The starting design is a 79-residue helical minibinder that lays its second and third helices against a largely helical patch of pyridoxine 5'-phosphate synthase from Crocosphaera subtropica. All structures and binding effects described here are computed, not measured.

Target sequence: MLTLGVNIDHVATIRQARRTVEPDPVAAAVLAELGGANGITAHLREDRRHMQDRDIRILRETVRTHLNLEMAATEEMVAIALDIKPDYVTLVPEKREEVTTEGGLDIAGSLEKLKNVVDRLQSANIPVSLFIDADEAQIKASAETQAKFIELHTGKYADAPNAEIRQKELESLKLGCEQALSLGLRVNAGHGLTYINVYPVACLPGMEELNIGHTIVSRAVLVGMERAVREMKLAMRGEL

Starting design: RRRRDRDRDYARNPRYGAVLRLFRIIKRHRRELGDRGVLVHFRIARRLVGEEALRELFRDFDWDDEDRDIRRLFDRFLR

Predicted structure:
């Protein structure tokens, strides 16, 4: 059954704009779960631009679903993940040299480093997902790391300027799913998905979880987190 | 005496469950939240269930003697 991971980073972005106590991403996670979120995603950046260390500690203790910690593959973040013990980690790029031109993590270009990070986390029973392009080389490299999951970067699909290009990018995502499944990888997707564009991605073969943040928080500003999440669940089923 | 329907009423209303989780966050993380963070949680809770239900849920929640400052904040919050 396809699940929804709700990324609450931008709740913390709003709080950090004035460095106050609200909106509190911990409370937002309670509301997201009330709306039907199957998991909560939070990115602890090295620069702490939005989520803070206290947010992650409290979220670990309070989410009822699962906690997906997004982080860079750095020594600081690995140490934090081993201490916090999230339900899984998603490795994402934060620096220009870590990213492909399409925005995913460049696994192939740093294979030995990523193998090491994946092994350390998974040896501690923290499954790892790699946020990558729907690219044959990156998917193959991801399987070589022994990571349990990938998250296919949906940005090119989401940002496609017309229907023809959008369909081409959707076909690339489909081929990426098929390749990943054939290599024993489990498949998630995210980035740029909205209430309008989510359903075709939700229908891709073997898709397990969609990780969605910005558009949910944006709608939540107008209608509240609970309703925004509930409506995304409907959109994922083609029922909104 | 048989069990009252009260426990079933809480189970039937997911918003009541959400408020109880906000109370657990407050109880467990009082120091990290600070007074302002606690008040933010109270405001969210009031919006979820209304003031009357909020008073009932707060009264019935498992606060102890160490939570006296939380009770004082709640009283001030509701006036």

On binder helix 2, A18, L22 and I25 cover a mostly nonpolar surface formed by target V26, A27, V30, L34 and T62, while H29 meets target I58 and E61. Around them, R15, R21, R28 and E32 form salt bridges with target E226, E33, E61 and R57, respectively. On helix 3, R36 and V40 rest against the target's V21–E22 loop, H41 touches target A27, and I44 and L48 share target L31.

Each variant is built on the best design so far, the baseline, and compared with it. Residues belong to the binder unless labelled as the target's.

## Variant 1: A18M, H29L, V40H

On this prediction, A18M, H29L and V40H together would make binding far weaker. All three replace interface residues: A18 lies against target L34, H29 hydrogen-bonds to target E61, and V40 touches target E22. The variant cannot be placed reliably on the target, so there are no new contacts to reveal which edit does the damage.

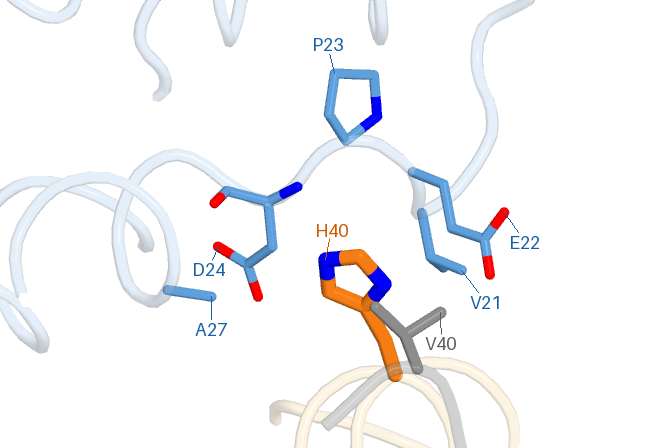
V40H near target V21, E22, P23, D24 and A27, with the old side chain gray, the new one orange and target residues blue. Throughout, dashed lines are the polar contacts of just the one model drawn; the discussion ignores those that don't recur across predictions.

## Variant 2: D5R, Y16L, H41Y

The computed verdict on D5R, Y16L and H41Y is greatly improved binding. Where H41 only touches target A27, Y41 lies against target D24 and A27, hydrogen-bonding to the former and to the backbone of the latter. Positions 5 and 16 make no lasting contact, so tyrosine's longer reach and hydroxyl are the likeliest explanation, though the edit is not tested alone. All three edits enter the baseline.

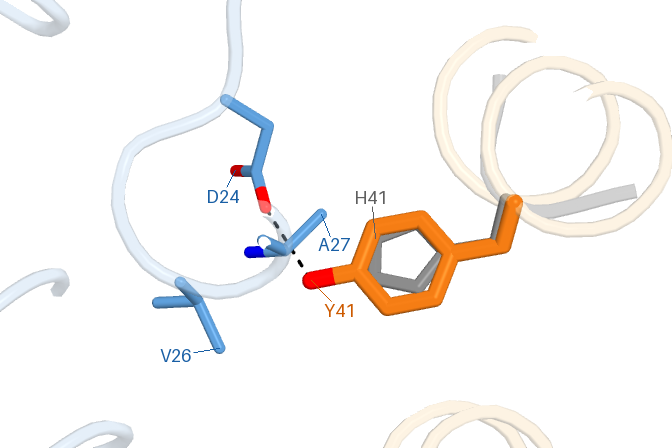
H41Y beside target D24, V26 and A27.

## Variant 3: F23L, H29F

The likely effect of F23L with H29F is that binding gets neither stronger nor weaker. F29 trades histidine's hydrogen bond to target E61 for broader contact across target I58, E61 and T62, while position 23 stays off the interface. Losses elsewhere, including the salt bridge from E32 to target R57, may offset the added packing. The baseline stands.

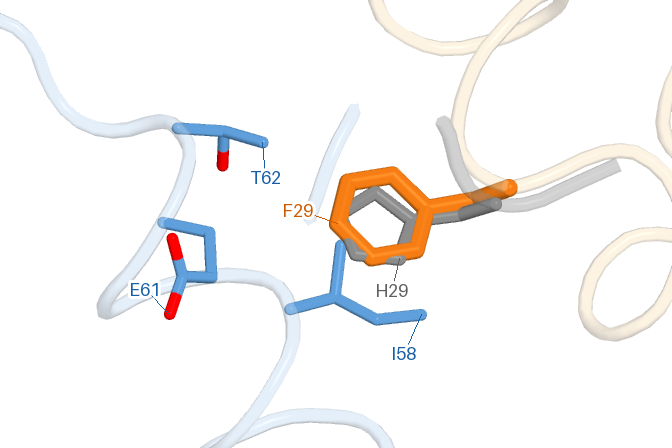
H29F with target I58, E61 and T62.

## Variant 4: L16Q, H29F, Y41F

The model suggests that L16Q, H29F and Y41F leave affinity about where it was, and none is kept. F41 loses tyrosine's hydrogen bonds but holds a ring against target D24, V26 and A27. F29 again spreads onto target T62, and position 16 has no steady partner. The ring at 41 may therefore matter more than its hydroxyl, although the other edits could mask a cost.

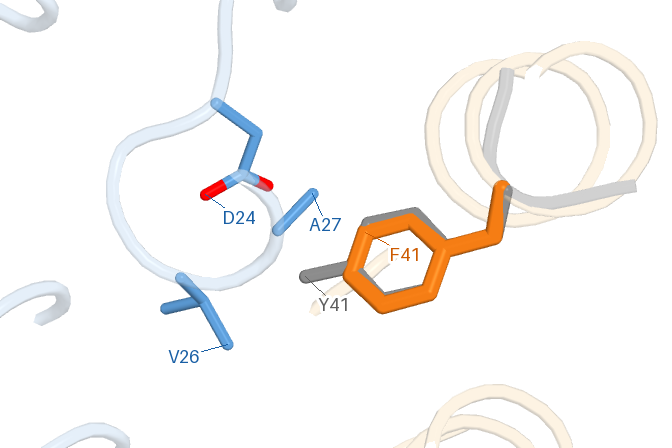
Y41F next to target D24, V26 and A27.

## Variant 5: R21D, I25M, Y41M

Engineered into the baseline, R21D, I25M and Y41M are predicted to loosen binding severely. No dependable bound arrangement emerges, leaving only the old contacts as clues. Aspartate puts a negative charge where R21 pairs with target E33. Flexible methionines replace both the branched I25, which sits on target V26 and T62, and the ring at 41. Any of these could contribute.

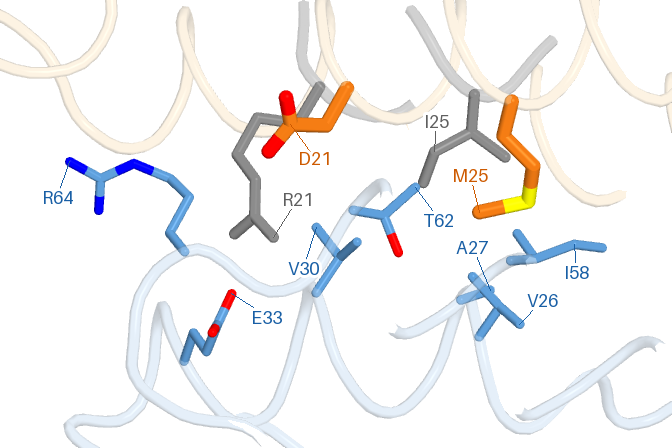
R21D and I25M among target V26, V30, E33, T62 and R64.

## Variant 6: P14M, V40R

For the P14M and V40R variant, the modelled interface binds worse. M14 touches target L34 as proline does, and R40 adds a salt bridge to valine's contact with target E22. However, R21 loses its hold on target V30 and the T62 backbone, and L22 leaves target A27. A new charge pair apparently does not make up for a less well seated helix 2.

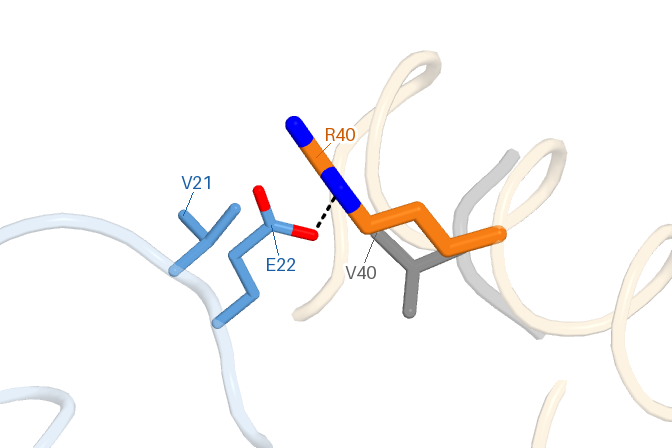
V40R alongside target V21 and E22.

## Variant 7: N13G, F23L, H29Y

By this prediction, N13G, F23L and H29Y would weaken binding. Y29 still touches target I58 but loses the hydrogen bond to target E61 without gaining phenylalanine's wider contact. R21 also loses its polar links to target E33 and T62. Positions 13 and 23 are outside the interface, though glycine could make the loop before helix 2 floppier.

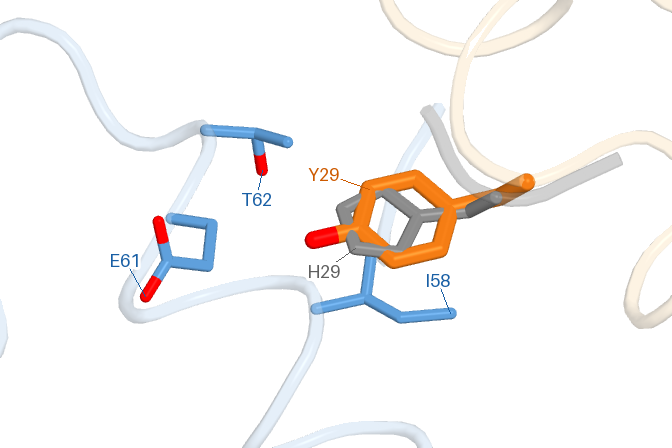
H29Y near target I58, E61 and T62.

## Variant 8: I26V, H29F, R47N

For I26V, H29F and R47N, the predicted verdict is improved binding, and all three are carried forward. F29 exchanges the histidine hydrogen bond for a broad nonpolar face against target I58, E61 and T62, and R28 settles against target E61. Positions 26 and 47 have no steady contacts. Similar packing brings no predicted gain in variants 3 and 4, so H29F cannot take sole credit. One difference is that here no contacts are lost elsewhere.

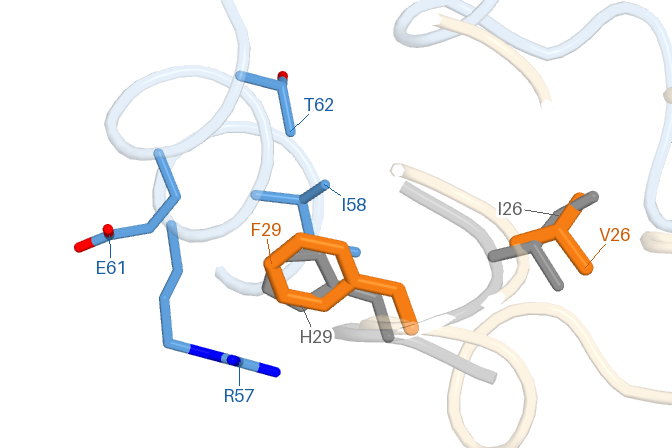
H29F and I26V with target R57, I58, E61 and T62.

## Variant 9: R5D, R15K, V26I

The expected effect of R5D, R15K and V26I is that binding stays about the same, so the baseline holds. The shorter K15 gives up arginine's salt bridge to target E226 and only grazes target L34 and E226, suggesting that this bridge is dispensable. The other edits restore starting residues outside the interface.

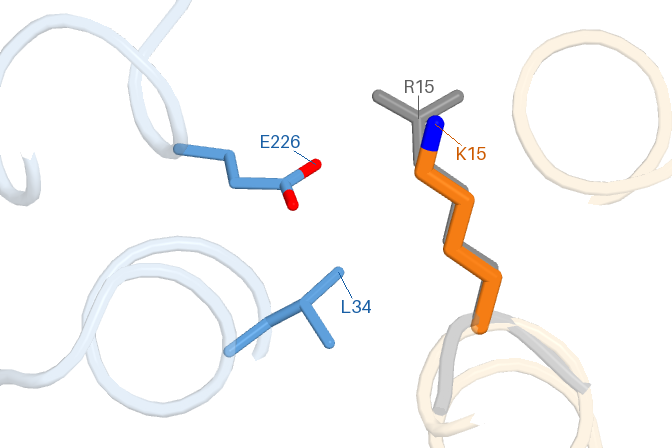
R15K beside target L34 and E226.

## Variant 10: R36H, V40Y, L48F

According to the model, R36H, V40Y and L48F leave affinity far lower than before. H36 keeps the contact with target V21, Y40 extends from target E22 onto P23 and D24, and F48 reaches target L34 as well as L31. Meanwhile, A18, F29 and E32 lose contact with target L34, T62 and I58, respectively. Extra bulk on helix 3 may be levering helix 2 out of place.

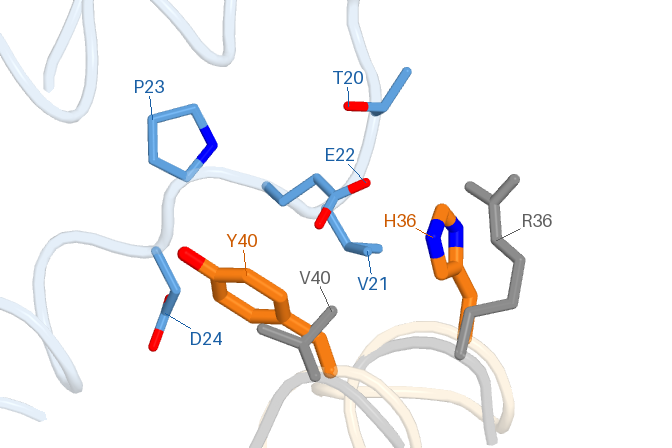
V40Y and R36H along target residues T20 to D24.

## Variant 11: F23L, R71V

Built into the baseline, F23L and R71V tighten predicted binding slightly, and both are kept. Neither position 23 on helix 2 nor position 71 on helix 5 engages the target steadily, before or after. The contacts do not explain this small gain.

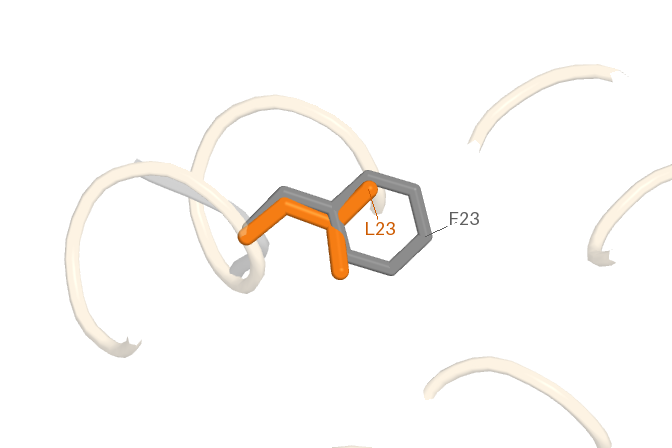
F23L, with no target residue near enough to draw.

## Variant 12: R21W, L22W

With R21W and L22W, the interface is predicted to bind about as well as before. W21 loses the salt bridge to target E33 but removes a positive charge beside target R64, and it retains contact with target V30 and the hydrogen bond to the target's T62 backbone. W22 keeps leucine's partners, adds target L31 and hydrogen-bonds to the target's A27 backbone. With A18 and E32 losing contacts, gains and losses plausibly cancel. Neither edit is adopted.

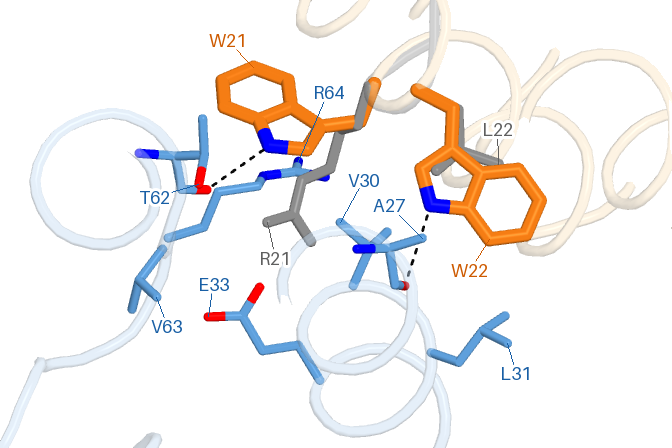
R21W and L22W among target A27, V30, L31, E33, T62 and R64.

## Variant 13: A11E, L57I, E66R

On this prediction, A11E, L57I and E66R would make little difference to binding. They sit on helix 1, helix 4 and a loop, and none has a lasting target contact in either form. R36 picks up a hydrogen bond to target T20 without evident benefit, and the baseline is unchanged.

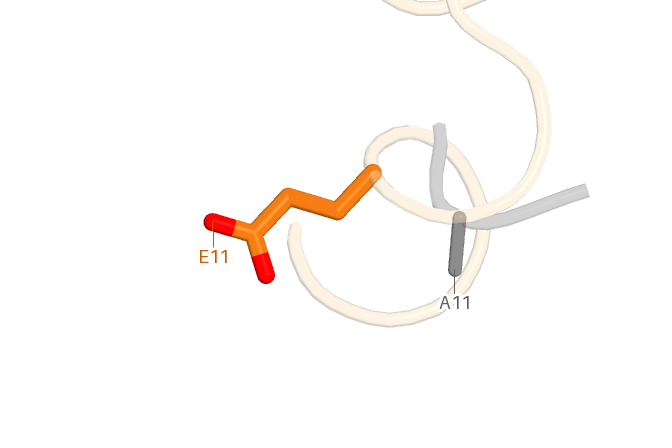
A11E, with no target residue within drawing range.

## Variant 14: Y10S, R21F, F29N

The modelled verdict on Y10S, R21F and F29N is sharply reduced binding. F21 touches only target R64, giving up target V30, E33 and T62. Unlike arginine or tryptophan, its side chain cannot donate a hydrogen bond. The small, polar N29 keeps target I58 but loses target E61 and T62. Position 10 has no steady contact, so the thinner interface along helix 2 is the probable cause.

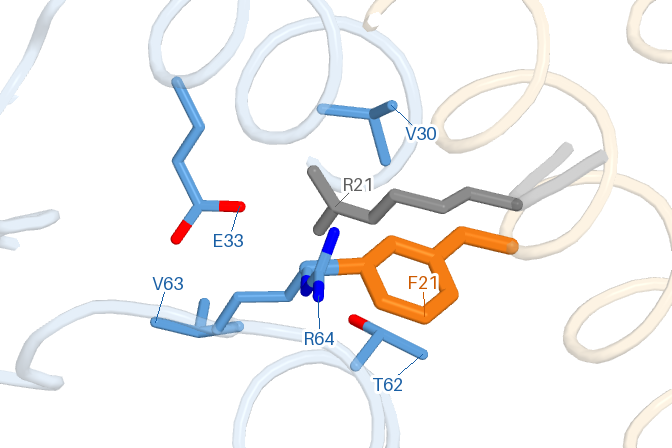
R21F near target V30, E33, T62, V63 and R64.

## Variant 15: F29D, V40L, Y41Q

The predicted effect of F29D, V40L and Y41Q is that binding gets much weaker. The binder has no convincing position on the target, so the reasons are uncertain. Both rings give way to polar side chains, one a negative charge near target E61, while leucine adds bulk beside target E22.

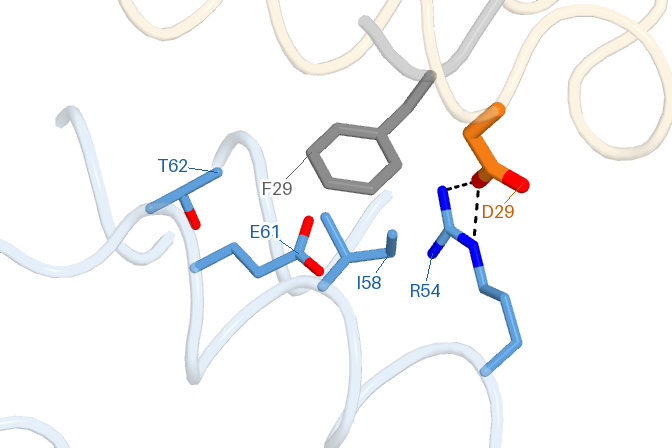
F29D with target R54, I58, E61 and T62.

## Variant 16: R15K, L23F, E32D

The model suggests that R15K, L23F and E32D leave affinity roughly where it was. K15 again lacks the bridge to target E226, and position 23 remains off the interface. D32 keeps glutamate's contact with target I58, pairs with target R57 and makes a backbone hydrogen bond to target R54. These peripheral polar contacts seem either minor or interchangeable, and the edits are not kept.

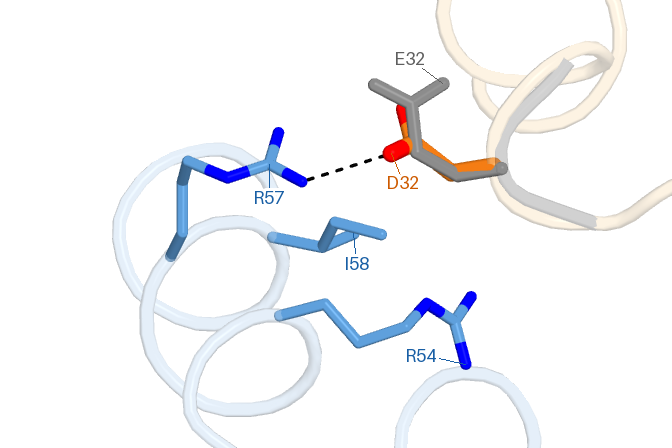
E32D beside target R54, R57 and I58.

## Variant 17: Y10W, R15Y, I25Y

Introduced into the baseline, Y10W, R15Y and I25Y are expected to loosen binding greatly. W10 finds no steady partner, and Y15 replaces the salt bridge to target E226 with a hydrogen bond and packing. Y25 leaves target V26 for V30 and hydrogen-bonds to the target's T62 backbone, just as R21 loses both of those contacts. The larger ring may be displacing its neighbour.

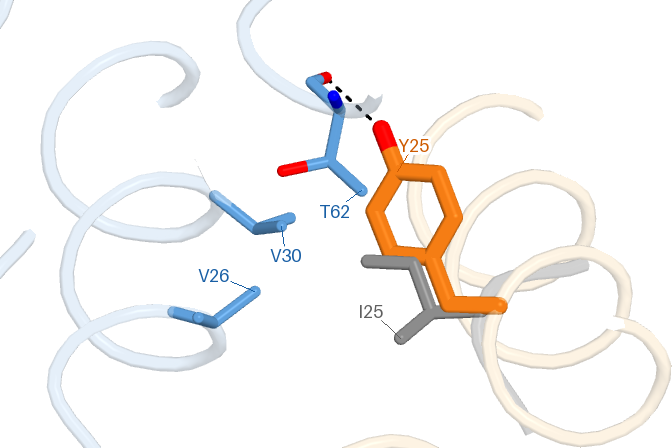
I25Y next to target V26, V30 and T62.

## Variant 18: P14I, R15S, I44Y

For the P14I, R15S and I44Y variant, the computed interface binds worse. I14 gains fuller contact with target L34 and reaches target E226, while S15 loses the salt bridge there. Y44 abandons target L31 for target A27 and the D24 backbone, and A18, L22 and R36 also shed contacts. The disturbed nonpolar packing may outweigh the additions, which include Y10 reaching target E226 and R230.

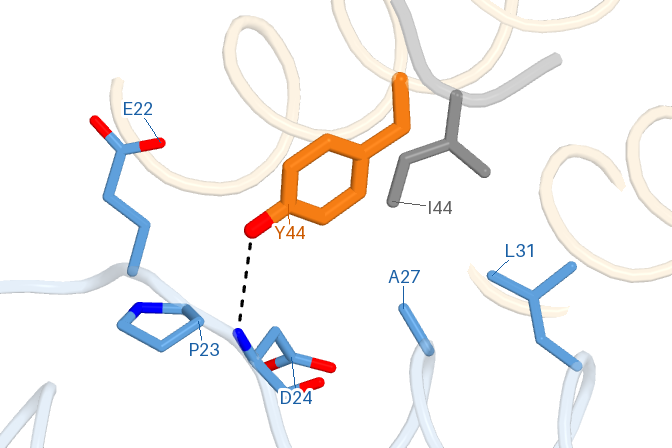
I44Y among target E22, P23, D24, A27 and L31.

## What this target wants

The best design is variant 11, which carries D5R, Y16L, F23L, I26V, H29F, H41Y, R47N and R71V. It is predicted to bind far better than the start, through a confidently modelled interface.

Final design: RRRRRRDRDYARNPRLGAVLRLLRIVKRFRRELGDRGVLVYFRIARNLVGEEALRELFRDFDWDDEDRDIVRLFDRFLR

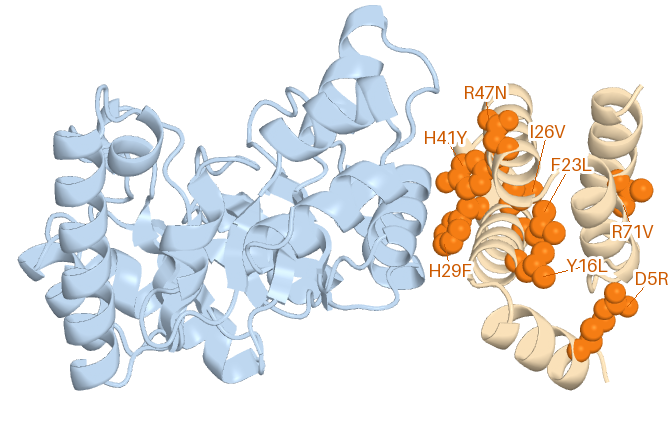
The final complex, with the target pale blue, the binder pale orange and side chains that differ from the start as orange spheres.

The predictions favor a nonpolar core flanked by aromatic rings, though grouped edits make each position's preference an inference. A18, L22, I25, I44 and L48 cover the target's helical surface from V26 to L34. Position 41 suits tyrosine or phenylalanine against target D24 and A27, and position 29 suits phenylalanine against target I58, E61 and T62, with histidine also workable. Position 21 appears to need a large hydrogen-bond donor, arginine or tryptophan, that reaches both target V30 and the T62 backbone.

Position 22 tolerates tryptophan, but the predictions disfavor variants that enlarge I25, V40 or I44, or that replace the rings at 29 and 41 with non-aromatic side chains. Salt bridges at the rim seem to matter less, and a new contact looks like a poor bargain when it unseats helix 2.